The surface this nanobody covers on its target, a bacterial Xcc1710-like domain-containing protein, joins a loop and strand near the N-terminus with a helix and loop near the C-terminus.

Target sequence: MKFILDDNNSGHAIQNYGAFEITISGKVYRESLVIMPERIIPEWRPARFQELKQEDFAQLASLTPEIVVLGTGSKQHFPDHQLIRPLLEHQIGLEVMATDAACRTYNILMSEGRRVAAALIMIGE

Starting nanobody: EVQLVESGGGLVQAGGSLRLSCAASGRTSGIAIMGWFRQAPGKERTFVARIYWKSGITYYADSVKGRFTISRDNAKNTVYLQMNSLKPEDTAIYYCAAMQLNEGGLLTKYWGQGTQVTVSS

Modelled complex:
């Protein structure tokens, strides 16, 4: 207990992940989410990769990260160029990968002090 | 495991200064972030300052900007909090924290036992 305490209001970290769940700062999330070091958006609109719209990327751009890590679920899927235009227009970097890799990548970037936002679709079946 | 030991707390008059230290020991490889939090009586623990170990980038809570400075000594695995212009509102137990990145890409957070800082008027 005294060596591991998950209470981090200004440096959120991903502690675990699995099918339909991601653990952040001691809480289990079961729906798509966006995580930043300072903020969690627990109900991000797209439940599946195929539901992504340009407006979802516009929302991410409005958070003003330097880089977005997109976790597309169980497998890597690349969004159409038109969808990511809001990120391009704001010169925000984008890395796309399966959600398990996205969780690990978020932790690395956050631990290096980068202004990262990870947009995570749950790992499904 | 990582153990964190804070020191430097005490009683000080308003306007005074204190310097807190936190030494990390044990398996310290992979420590990526160290920082300070504080908890006033009857209140929740709140962020004070953090420093990213590799880059040296620092962040501060608005309430302490300009008065507190976080720094590190990589060779000693030690983080410091220089607290100047102390106010009674700074009275709290100050906790050191560290985040360690393991080989699997997951982060573990460790806490020290805390050191009391009391600022009298």
């Amino acid at each position: 207990m005294k060596f591991i305490l998950d209470d981090n209001n200004s440096g959120h970290a991903i502690q675990n992940y699995g099918a339909f769940e991601i653990t952040i700062s001691g809480k289990v999330y079961r729906e798509s989410l966006v995580i930043m070091p300072e903020r969690i958006i627990p109900e991000w609109r797209p439940a599946r990769f195929q539901e992504l719209k340009q407006e979802d990327f516009a929302q991410l751009a409005s958070l003003t990260p330097e880089i977005v890590v997109l976790g597309t679920g169980s497998k890597q899927h690349f969004p159409d160029h038109q969808l990511i235009r809001p990120l391009l227009e704001h010169q925000i970097g984008l890395e796309v990968m399966a959600t398990d890799a996205a969780c690990r990548t978020y932790n690395i970037l956050m631990s290096e002090g980068r202004r990262v936002a990870a947009a995570l679709i749950m790992i499904g079946e | 495991e990582v153990q964190l030991v804070e020191s430097g707390g005490g009683l000080v008059q308003a306007g005074g200064s204190l310097r807190l230290s936190c030494a990390a020991s044990g398996r310290t490889s992979g420590i990526a972030i160290m920082g300070w939090f504080r908890q006033a009586p009857g209140k929740e623990r709140t962020f004070v300052a953090r420093i990213y170990w590799k880059s040296g980038i620092t962040y501060y809570a608005d309430s302490v900007k300009g008065r507190f400075t976080i720094s590190r000594d990589n060779a000693k695995n030690t983080v410091y909090l220089q607290m100047n212009s102390l106010k009674p509102e700074d009275t709290a137990i100050y906790y050191c924290a560290a985040m360690q990145l393991n080989e699997g890409g997951l982060l573990t957070k460790y806490w020290g036992q805390g050191t009391q800082v009391t600022v009298s008027s």

Residues are numbered sequentially along each chain, not by an antibody scheme. All structures and outcomes here are computed predictions, not measurements. Each candidate is made from, and compared with, the best design so far, called the parent.

What does G105W do in the binder's CDR3? It is expected to help, and this candidate becomes the parent. Glycine offers only a backbone hydrogen bond to target N107. Tryptophan keeps that bond and lays its ring against target Y17, R104, N107 and I108. The added packing plausibly outweighs the contacts that other CDR3 residues lose as the binder shifts.

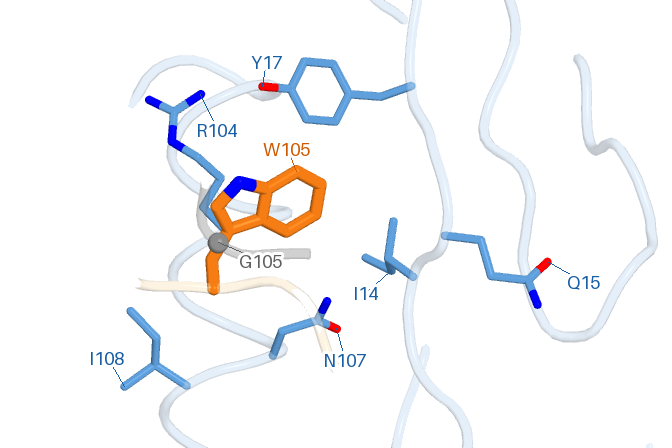
G105W beside target Y17, R104, N107 and I108, with the old side chain gray, the new one orange and target residues blue. Only one of the repeated predictions is pictured each time, with dashes for its possible hydrogen bonds; the text counts only contacts that most of the models share.

How does M99W/W105K fare in the same loop? It is predicted to bind worse. W99 gains a hydrogen bond to the backbone of target G11, which methionine only grazed. K105 still lies against target R104 and I108 but gives up the ring's packing with Y17 and N107. The binder also moves, and neither change can be blamed alone.

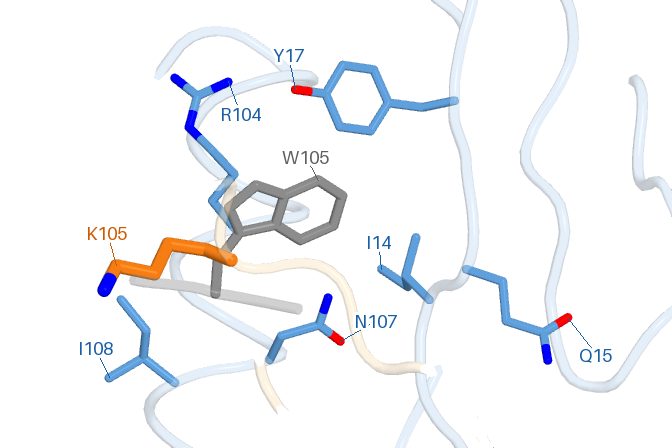
W105K beside target Y17, R104, N107 and I108.

What about A32V/K109R, in CDR1 and CDR3? The pair is expected to hurt. Valine meets target S111 more fully than alanine, while arginine trades lysine's hydrogen bond with target S10 for one with the G11 backbone. The binder shifts and its W105 loses packing against target Y17 and N107, which may be the cost.

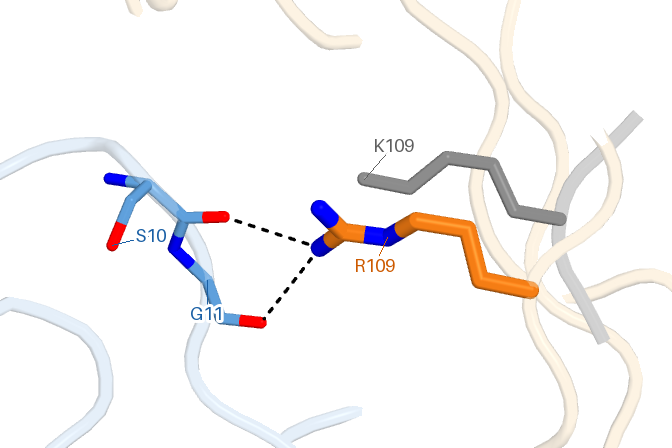
K109R beside target S10 and G11.

What happens with Y52T in CDR2? Predicted binding is worse. The parent's tyrosine rests on target S111, E112 and G113, where the helix ends. With threonine, the binder cannot be placed reliably, so its contacts are unknown.

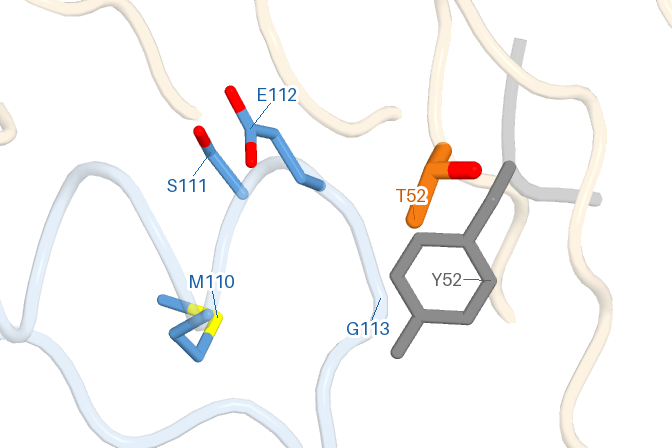
Y52T beside target M110, S111, E112 and G113.

And Y52L? It is expected to hurt badly. Leucine is hydrophobic but lacks the flat ring that covers the end of the target helix. That may matter, though the modelled complex is too uncertain to show it.

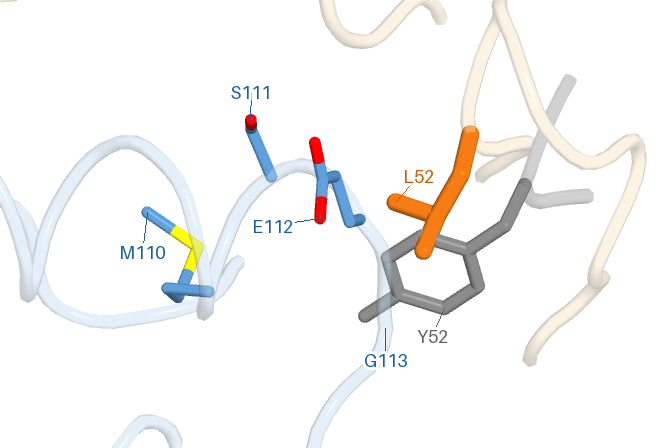
Y52L beside target M110, S111, E112 and G113.

How does Y52N compare? It is predicted to bind worse, again without a dependable placement. Small, polar asparagine is no substitute either, which suggests that this parent relies on the tyrosine's packing.

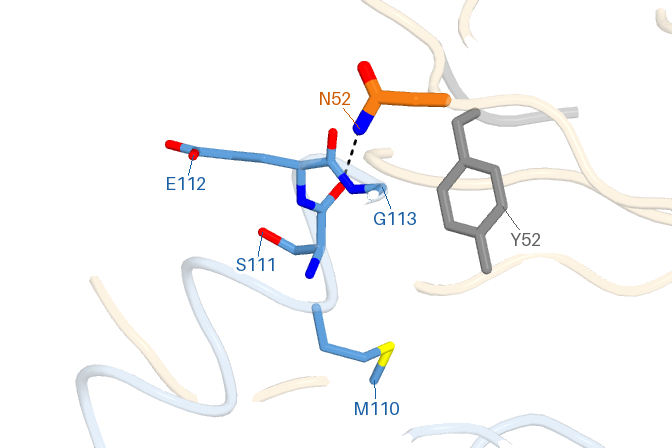
Y52N beside target M110, S111, E112 and G113.

What follows from Y52L/G104E/W105G? Together they are expected to hurt. Two rings that lie on the target disappear, and an acid replaces a glycine that skims target I108. The resulting arrangement is uncertain, and the three effects cannot be separated.

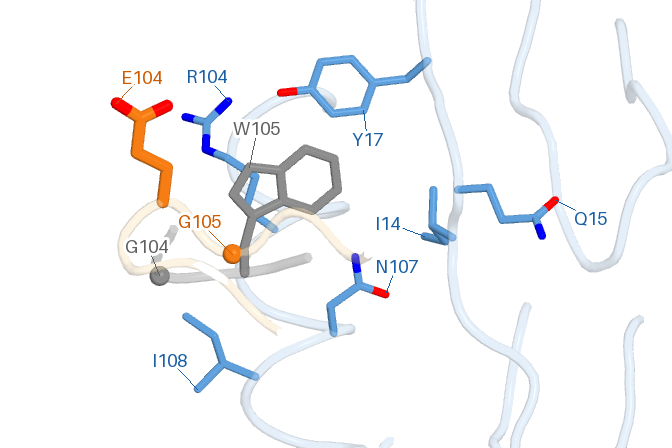
W105G and G104E beside target Y17, R104, N107 and I108.

What does R50N/M99W/L107M do across CDR2 and CDR3? It is predicted to bind far better and becomes the parent. Arginine at 50 bonded to the backbone of target N9, whereas asparagine bonds to those of both N9 and S10. W99 hydrogen-bonds to the target G11 backbone and meets A13, Q15 and S25. M107 retains leucine's packing against target A13 and N107 and adds a backbone-to-backbone hydrogen bond with I14. Better pairing with the target's main chain in a shifted pose may explain the gain, but the credit belongs to the set.

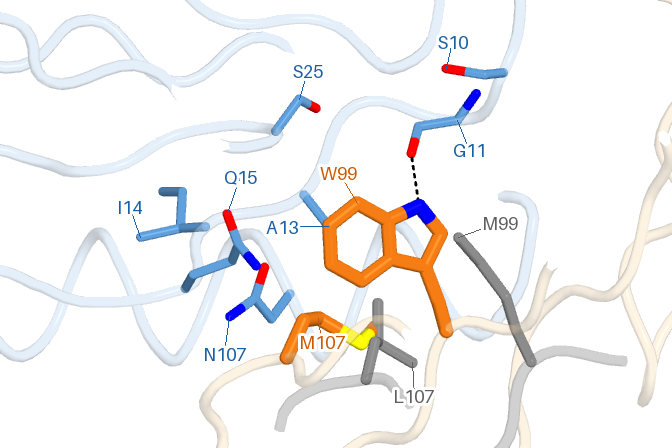
L107M and M99W beside target G11, A13, I14, Q15, S25 and N107.

Where does N50R/W105K lead? It is expected to help, and both changes are carried forward. The restored arginine gives up asparagine's backbone bonds but hydrogen-bonds to target S10, lies against G11 and forms a salt bridge with E38. K105 preserves tryptophan's packing with target R104 and I108, probably through its long aliphatic stem, and the backbone bond to N107. In this parent the ring had already left target Y17, so replacing it may cost less than before.

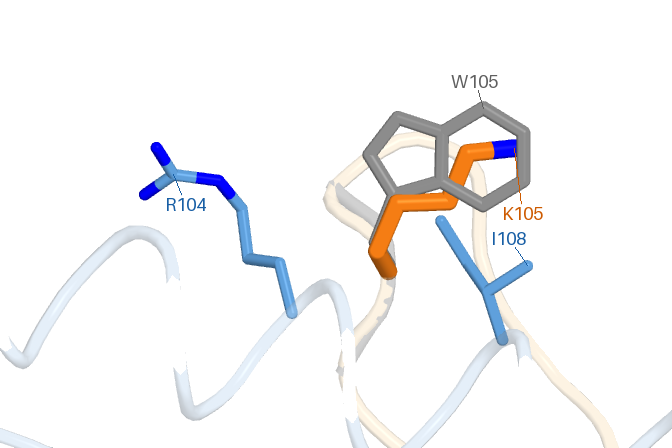
W105K beside target R104 and I108.

What is the effect of L101W in CDR3? Predicted binding is far worse. Tryptophan keeps leucine's contacts with target N107 and I108 and also reaches S111. Meanwhile binder A32 loses target S111, and binder M107 loses target N107. The bulky ring may crowd its neighbours, but the contacts do not explain so large a drop.

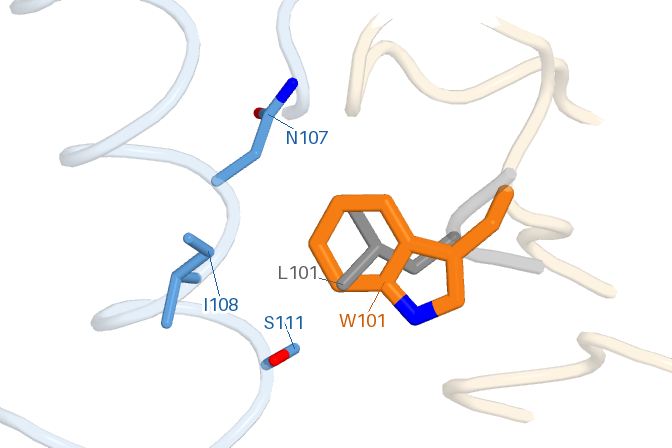
L101W beside target N107, I108 and S111.

How about G104Y/L106G, also in CDR3? This is expected to hurt greatly. Leucine covers Q15, N16 and Y17 on the target strand, which glycine can only brush. Tyrosine at 104, like the glycine before it, hardly reaches the target. Lost strand packing is a likely cause, although the changes are not tested separately.

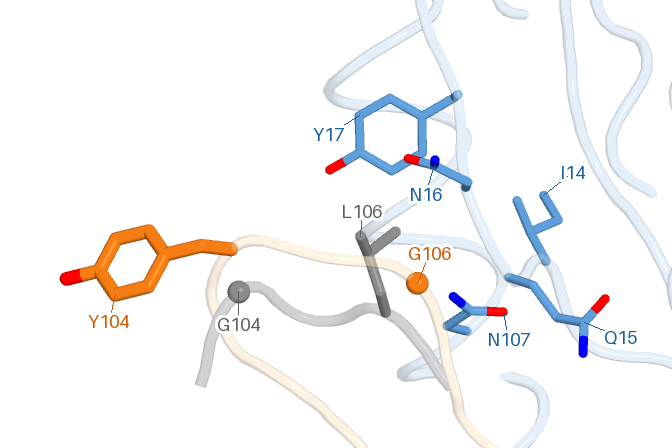
L106G and G104Y beside target Q15, N16 and Y17.

What does R50M do? It is predicted to bind much worse. Methionine is long but uncharged, and holds no stable contact where arginine engaged target S10, G11 and E38. The binder also shifts. This single change points to the value of arginine's charged, hydrogen-bonding tip.

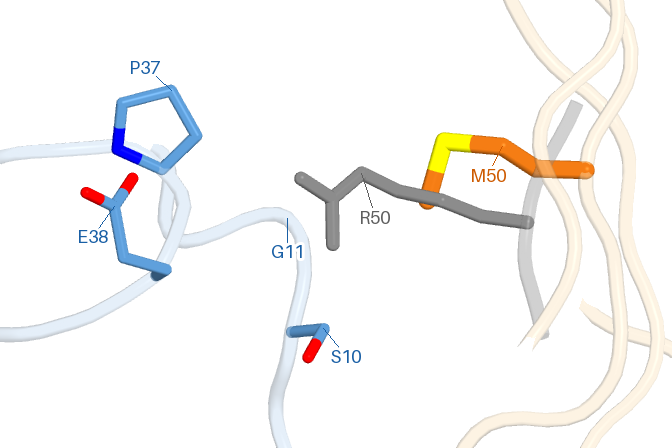
R50M beside target S10, G11, P37 and E38.

How does W99L/K105W/M107L turn out? It is expected to hurt substantially. L99 lacks tryptophan's ring NH and loses the hydrogen bond to target G11. L107 still meets target A13 and N107 but loses the backbone pairing with I14. Since W105 makes the same contacts as lysine, the two missing bonds are the likelier explanation.

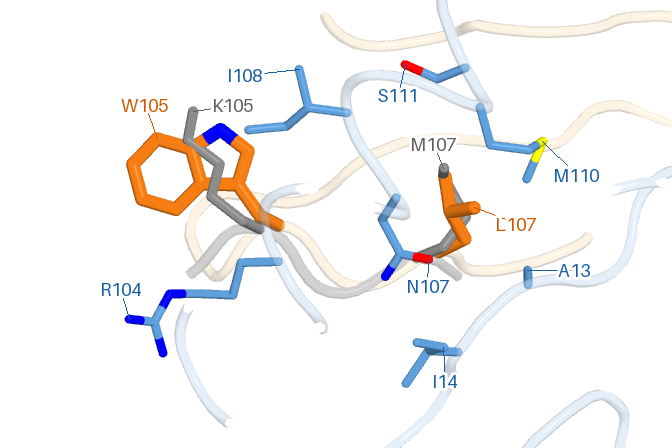
M107L and K105W beside target A13, I14, R104, N107 and I108.

What does Y52T do in the present parent? It is predicted to bind better, and is kept. Threonine only skims target S111 and G113, where tyrosine packed. However, binder Y59 gains a hydrogen bond to the target G113 backbone, and binder I33 replaces A32 against target S111. The same change was unfavorable earlier. Perhaps the anchors acquired since then make the ring dispensable, letting its neighbours settle closer.

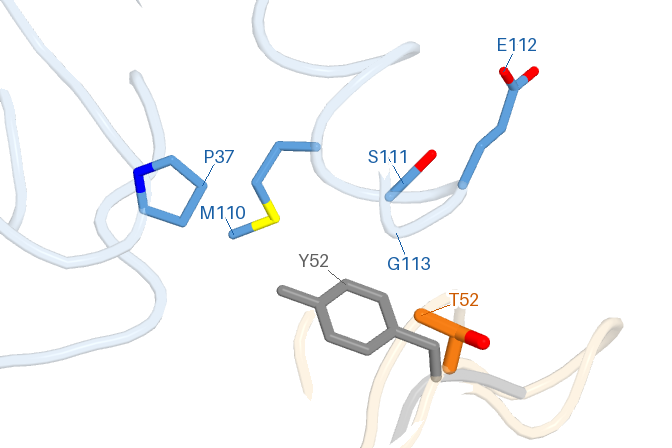
Y52T beside target P37, M110, S111, E112 and G113.

What comes of R50K/L106I? The pair is expected to hurt severely, and the binder has no trustworthy placement. Lysine keeps the charge but lacks the forked tip of arginine, which engages target S10 and E38. Isoleucine branches nearer the backbone than leucine and may fit the target strand less well. Either or both could be responsible.

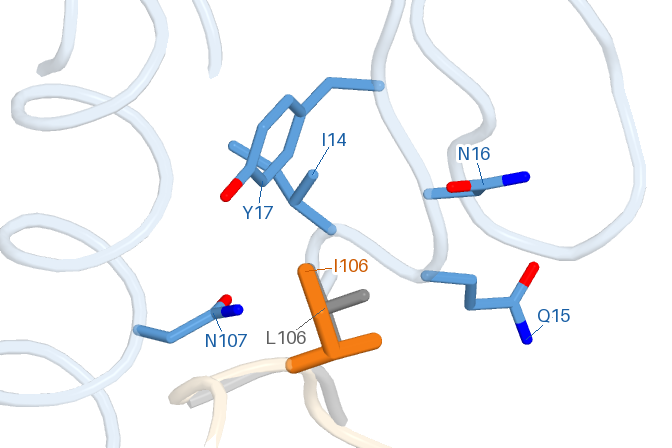
L106I beside target Q15, N16 and Y17.

And K109H in CDR3? Predicted binding is about the same, so the parent stays. Lysine lightly touches target S10 and G11, while histidine rests against Q15, a contact that seems to add little.

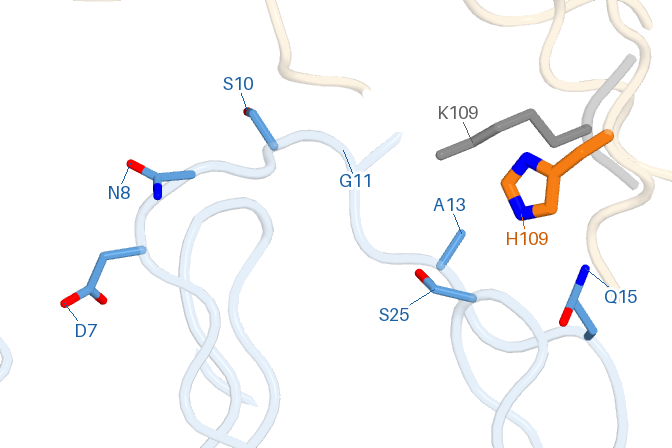
K109H beside target S10, G11 and Q15.

The best design overall carries Y52T/M99W/G105K/L107M relative to the start. It is predicted to bind far better than the starting nanobody, with a confidently modelled interface.

Final sequence: EVQLVESGGGLVQAGGSLRLSCAASGRTSGIAIMGWFRQAPGKERTFVARITWKSGITYYADSVKGRFTISRDNAKNTVYLQMNSLKPEDTAIYYCAAWQLNEGKLMTKYWGQGTQVTVSS

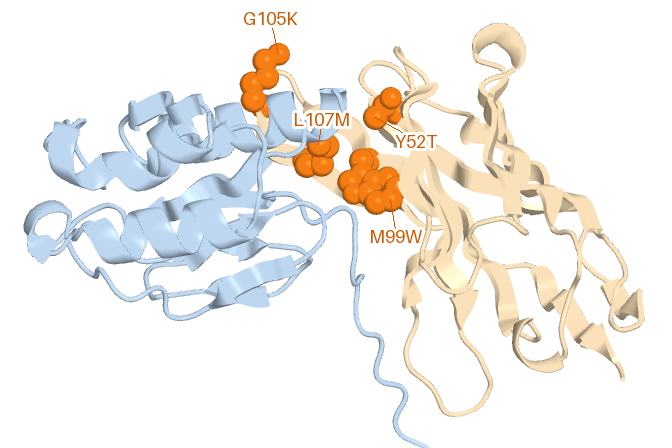
The final complex, with the target pale blue, the binder pale orange and side chains that differ from the start as orange spheres.

Against this target, the predictions favor a binder that hydrogen-bonds to the N-terminal loop while covering the adjacent strand and helix. That means arginine at binder position 50 for target S10 and E38, tryptophan at 99 for the target G11 backbone, and methionine at 107, with its backbone paired to target I14. Leucine at 106 suits the target strand, and position 105 favors a side chain long enough to lie on target R104 and I108, such as lysine or tryptophan. The evidence for positions 99, 106 and 107 comes only from combined changes.

At binder position 52, the predictions favor tyrosine in the earlier parent, but small threonine once these anchors are present, with binder I33 and Y59 covering the end of the target helix. They disfavor swapping arginine for uncharged methionine at 50, placing a bulky ring at 101, and combinations that strip or reshape the leucine at 106.